User: How can a nanobody grip a site where exposed backbone and glycine-containing loops lie among hydrophobic and charged side chains? The target is a Bacillaceae protein containing a Phage-Barnase-EndoU-ColicinE5/D-RelE like nuclease 3 domain.

Target sequence: MENKYGENEYIFTTTDPIGREIRLKSSTFYKHITGGDHERTEFIGEEETIKKVIEDPKYILPDDPFDSSNTRERYIDLIDLRSFNTLKVLVVIVDHGTNDYGDIVTIMAKSRLNQESIKGGAVYVRTNKTRS

Starting nanobody: QVKLEESGGGLVQAGRSLRLSCAASEHLSSFPLLGWFRQAPGKERESVAVISTVLDSTSYADSVKGRFTISRDNAKKTLYLQMNSLKPEDTAVYYCAARGLGAPGWDSWGQGTQVTVSS

Co-folded model of the target and the binder:
């Protein structure tokens, strides 16, 4: 899918489960993530999947809980990426350095979640939903 | 705003134990993350131990694993650091810290308590 946005336009702005506003800039998605720098073409057309992981992640983890100055967080869920035709752990890295918005800085897909990465603690975890 | 107050520091011989306490003015479960940090003279502040109230889990810096234990008592609004097998390199000011819901980082700090380990 070709980029329909100006470089400084946002593909989306949405709200995480804590109530913080999180956005994805067009240049971040098309130039940095899916474009020539990293060529992570598996995310082309997955903007709504990324948005859903921001809105309803399994975990939000500090990027480095041992670095007291780090303002980045990892939004994590198990998702079905169409380009892989399998379940992947989607990791969306958000920088909250401005106070008004969190900015998505990068995205990666992993085959599994390393339990050591969770041991540093979580800012948020999705709880089991009650059955009707 | 939460008030955090550390106690239990002092002078101790290497190989001995100390237990630090951190009294909070609010319920500990209001904070997704609670932790102990330390700063030696002329060095940067470093994380020692973290407890996640959301996951009910703990993690430690490599330099203290197996010797230090972080814990909490929710009824007393108190965070603890049990420090065993103390070494001279553990000498530092120890800080209790909390990370509030929605905060981008560690946003509440105590004043610190001095721990001095003599050889």
């Amino acid at each position: 899918m070709e980029n329909k946005y100006g470089e400084n336009e946002y593909i989306f702005t949405t709200t995480d489960p804590i109530g913080r506003e999180i956005r994805l800039k067009s240049s971040t998605f098309y130039k940095h993530i899916t474009g020539g720098d990293h060529e992570r073409t598996e995310f082309i057309g997955e903007e709504e999947t990324i948005k859903k992981v921001i809105e309803d992640p399994k975990y939000i983890l500090p990027d480095d809980p041992f670095d007291s100055s780090n303002t980045r967080e990892r939004y994590i869920d198990l998702i079905d990426l169409r380009s892989f035709n399998t379940l992947k752990v989607l990791v969306v890295i958000v920088d909250h350095g401005t106070n008004d918005y969190g900015d998505i800085v990068t995205i990666m897909a992993k085959s599994r979640l390393n339990q050591e990465s969770i041991k540093g603690g979580a800012v948020y975890v999705r709880t089991n939903k009650t059955r009707s | 705003q939460v008030k955090l107050e550390e106690s239990g520091g002092g002078l101790v011989q290497a190989g001995r134990s100390l237990r630090l306490s951190c009294a909070a003015s609010e319920h500990l479960s209001s904070f997704p993350l609670l932790g102990w940090f330390r700063q030696a003279p002329g060095k940067e502040r470093e994380s020692v131990a973290v407890i996640s109230t959301v996951l009910d889990s703990t993690s430690y810096a490599d330099s203290v694993k197996g010797r230090f234990t972080i814990s909490r008592d929710n009824a007393k609004k108190t965070l603890y650091l049990q420090m065993n097998s103390l070494k001279p390199e553990d000498t530092a000011v120890y800080y209790c810290a909390a990370r509030g819901l929605g905060a981008p980082g560690w946003d509440s700090w105590g004043q610190g308590t001095q721990v001095t380990v003599s050889s």

Expert: It has to match shape while satisfying the polar groups it buries. All structures and outcomes here are computed, not measured. Numbering is sequential along each chain, without an antibody scheme, and substitutions are always in the binder.

User: CDR2's S52 rests on target G121 and hydrogen-bonds to the A122 backbone. Where does S52L stand against the start?

Expert: Far behind in predicted binding, with no reliable pose. Leucine lacks the hydroxyl and probably crowds the target's backbone.

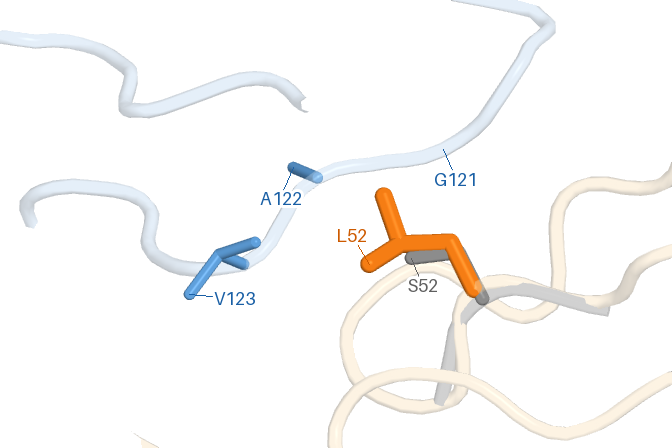
S52L overlaid on the earlier pose by target G121, A122 and V123, with the old side chain gray, the new orange and target residues blue. Here and below, any dashes link polar atoms that lie close in one sampled model; the text follows the consensus of the predictions, so the two can differ.

User: S59, also in CDR2, lies against target F66. Briefly, S59L and binding?

Expert: Little predicted effect, so the start remains the current lead. Leucine keeps F66 and adds target G120, while binder V50 also reaches F66. Extra hydrophobic contact here apparently buys little.

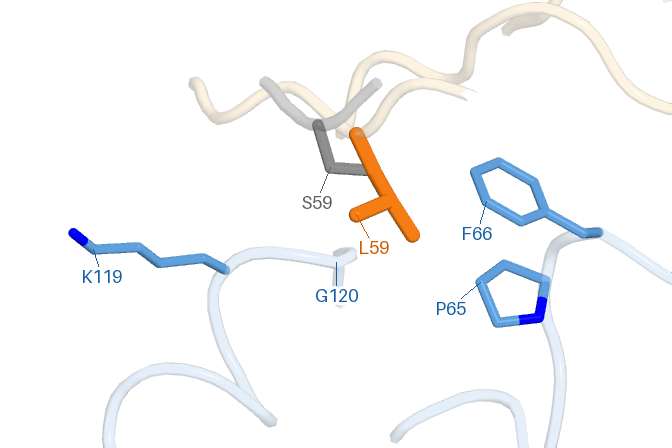
S59L near target F66, K119 and G120.

User: CDR1's L33 contacts target G121, and CDR2's S57 grazes target K119. Verdict on L33Y/S57G?

Expert: Strongly detrimental, the prediction says, and no placement is trustworthy. Tyrosine may be too bulky, or glycine may loosen CDR2.

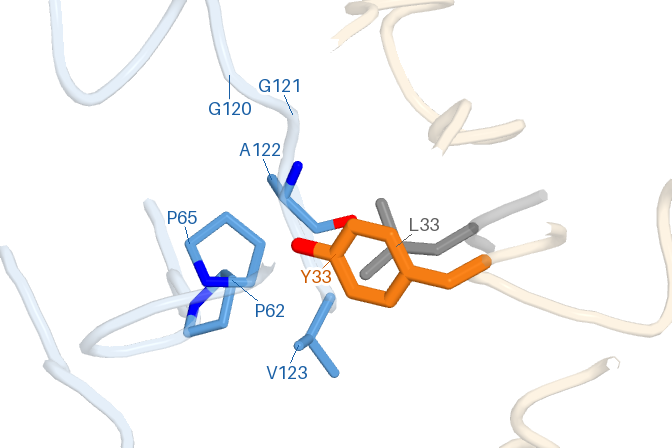
L33Y near target P62, G121 and V123.

User: With S57 beside target K119 and S59 on target F66, is binding preserved, improved or reduced by S57K/S59N?

Expert: Predicted binding is reduced, and the pose is uncertain. The new lysine might repel K119, but its effect cannot be separated from the asparagine's.

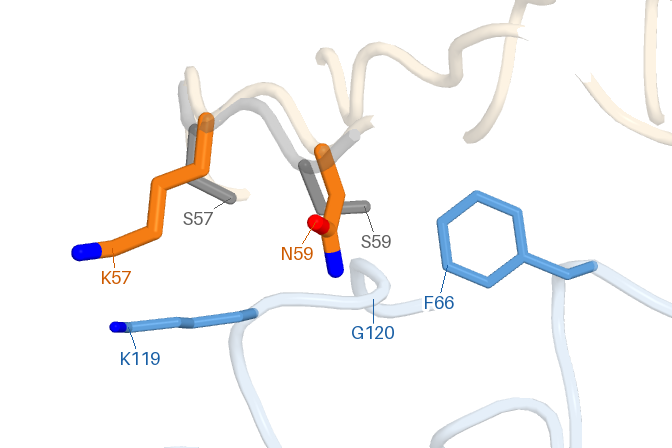
S57K/S59N near target F66, K119 and G120.

User: L33N changes only the leucine on target G121. How does it compare with the current lead?

Expert: It is predicted to fall behind, without a dependable pose. A polar amide probably replaces leucine's nonpolar packing poorly.

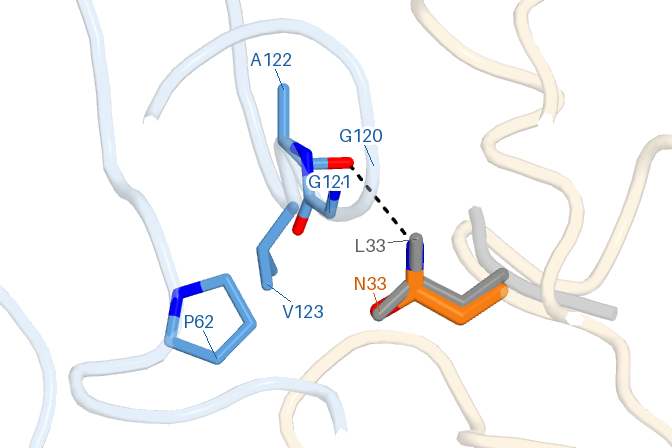
L33N near target P62, G121 and V123.

User: CDR2's L55 nestles among target I118, G121, A122 and V125. What does L55F do to binding?

Expert: It impairs predicted binding severely, leaving no convincing pose. Phenylalanine is hydrophobic too, so its larger, rigid ring is the likely problem.

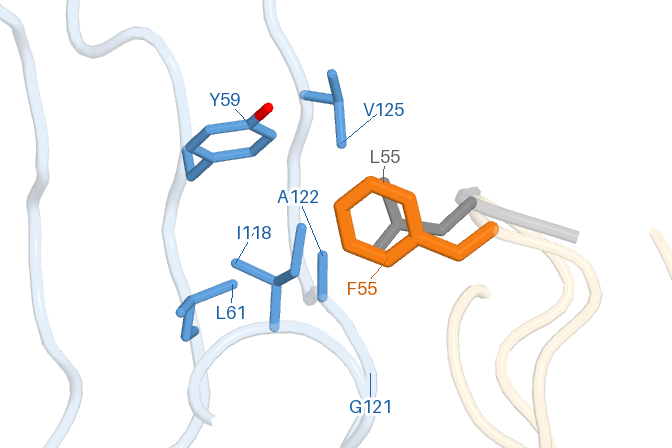
L55F near target I118, G121, A122 and V125.

User: S52 bonds to target A122, L55 occupies that hydrophobic patch, and CDR3's P104 brushes target N70, T71 and H96. Verdict on S52L/L55R/P104E?

Expert: Highly detrimental as modelled, with placement unresolved. S52L alone already costs heavily, so this says little about the two new charges.

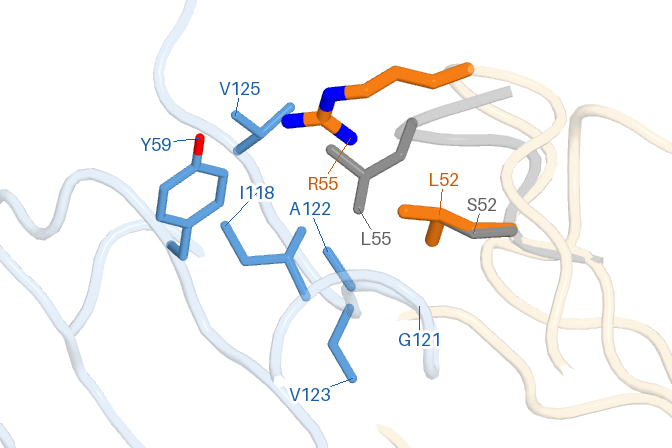
S52L and L55R overlaid on the earlier pose by target I118, G121, A122 and V125.

User: CDR3's G102 only skims target I18 and R20. Does G102F preserve, improve or reduce binding?

Expert: Predicted binding is roughly preserved, and the current lead stays. The ring settles against both residues, so there seems to be room but little reward for filling it.

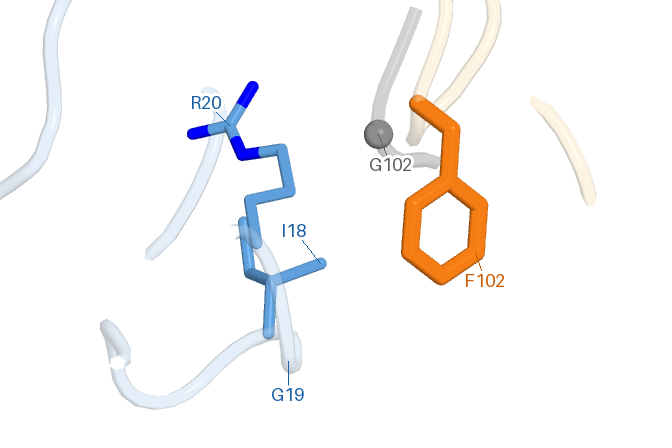
G102F near target I18, G19 and R20.

User: L33 touches target G121, S59 touches target F66, and CDR3's R99 forms a salt bridge with target E73. Where does L33Y/S59T/R99E stand?

Expert: Far behind by prediction, with no credible pose. Glutamate facing E73 would replace attraction with repulsion, although either other substitution could contribute.

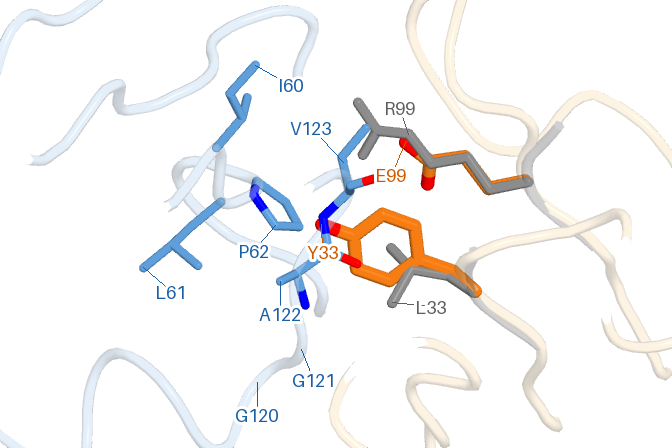
L33Y and R99E overlaid on the earlier pose by target P62, G121 and V123.

User: S52D/R99Y replaces the partners of target A122 and E73. Its effect on binding?

Expert: A large predicted loss, and the mutant has no well-defined position. Removing both the hydroxyl and the salt bridge could explain it, with their shares unknown.

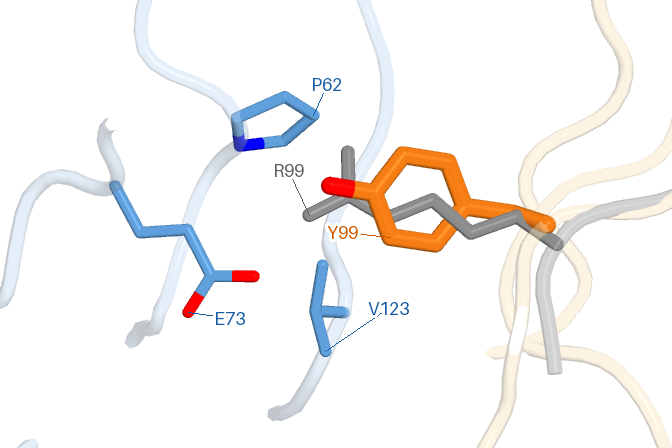
R99Y overlaid on the earlier pose by target P62, E73 and V123.

User: L55 sits in the target's hydrophobic patch and S59 on its F66, while CDR3's W106 contacts target S68 and hydrogen-bonds to the P65 backbone. Verdict on L55I/S59D/W106Y?

Expert: Beneficial in the prediction, so this becomes the current lead. D59 keeps F66, touches target G120 and forms a salt bridge with target K119, whose backbone now bonds to binder S57. I55 loses target I118 but keeps the rest, Y106 retains only S68, and binder V54 gains target V123. Charge pairing is a plausible reason, though no substitution is isolated.

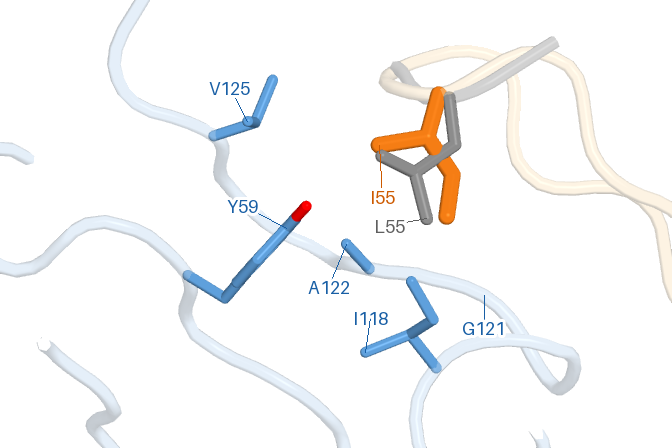
L55I near target I118, G121, A122 and V125.

User: CDR1's P32 leans on target V123, and CDR2's T58 scarcely reaches target K119. How does binding hold up after P32E/T58I?

Expert: It is expected to drop sharply, and the pose is unreliable. Glutamate may suit the nonpolar V123 poorly, but T58I could also matter.

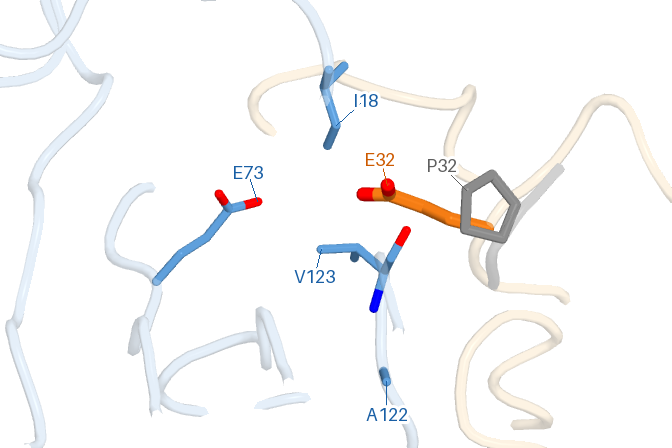
P32E overlaid on the earlier pose by target I18, E73 and V123.

User: In the current lead, L33 meets target P62, G121 and V123, and G102 still skims target I18 and R20. Where does L33I/G102P stand?

Expert: Ahead in predicted binding, and it is carried forward. I33 trades V123 for target A122, while P102 lies against R20 and hydrogen-bonds to it through its own backbone. Binder V50, I55 and R99 gain target G120, I118 and P62 respectively; V54 loses V123 and D59 loses G120. Proline may steady CDR3, or isoleucine may fit better.

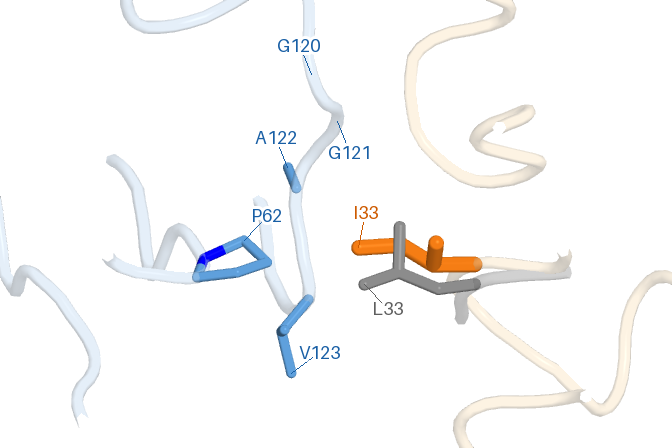
L33I near target P62, G121, A122 and V123.

User: I55 covers target I118, G121, A122 and V125, and S57 bonds to the target's K119 backbone. Briefly, I55E/S57V and binding?

Expert: Predicted binding is badly impaired, with no secure pose. Burying a carboxylate among nonpolar groups and removing a hydroxyl could both hurt.

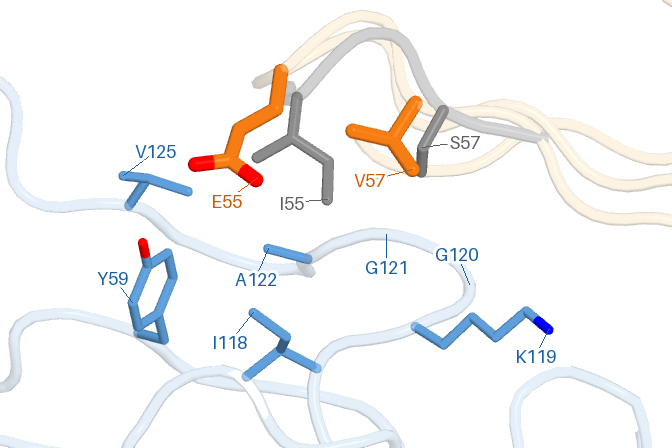
I55E/S57V near target I118, K119 and V125.

User: CDR3's G105 makes only glancing contact with target N70. Verdict on G105I?

Expert: Predicted to be beneficial, making it the current lead. Isoleucine reaches target T98. Binder V50, R99 and L101 gain packing with target P65, E73 and V123 respectively, while I33 loses target A122, V50 loses target G120 and framework W109 loses target S68. The added contact and a stiffer loop may both help.

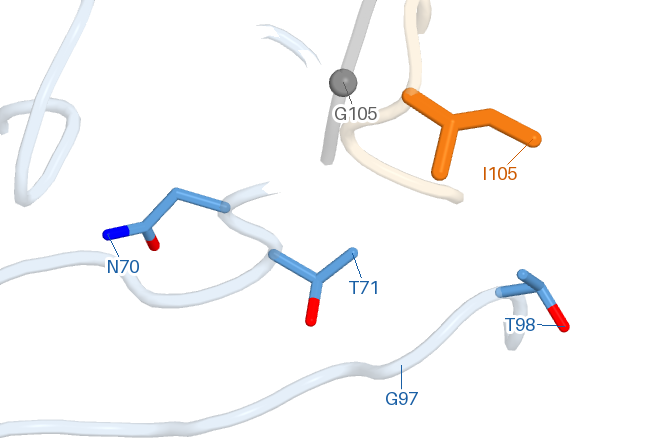
G105I near target N70, G97 and T98.

User: Which design is best overall?

Expert: The one carrying L33I/L55I/S59D/G102P/G105I/W106Y. Its predicted binding far exceeds the start's, though the interface is modelled with only moderate confidence.

Final sequence: QVKLEESGGGLVQAGRSLRLSCAASEHLSSFPILGWFRQAPGKERESVAVISTVIDSTDYADSVKGRFTISRDNAKKTLYLQMNSLKPEDTAVYYCAARGLPAPIYDSWGQGTQVTVSS

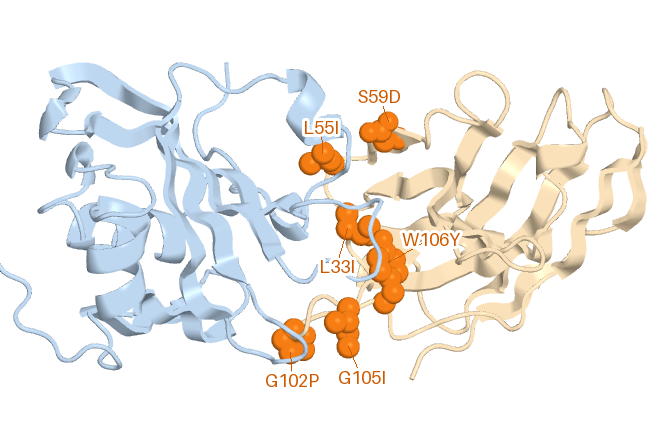
The final complex, target pale blue and binder pale orange, with side chains that differ from the start as orange spheres.

User: What does this target want from a binder?

Expert: Along target G121 to V125, the predictions favor a small hydroxyl at binder position 52 and leucine or isoleucine at 33 and 55, alongside P32 and V54. They favor keeping S57 for the target's K119 backbone and R99 for its E73, although that evidence comes from combined substitutions. Binder D59 suits the surface by target F66 and K119, but its salt bridge is not evident in the final model. In CDR3, they favor isoleucine at 105 against target T98 and, less certainly, proline at 102 against target R20.

The predictions argue against leucine at binder position 52, asparagine at 33 and phenylalanine at 55. More tentatively, they disfavor tyrosine at 33, charges at 32 or 55, and losing R99.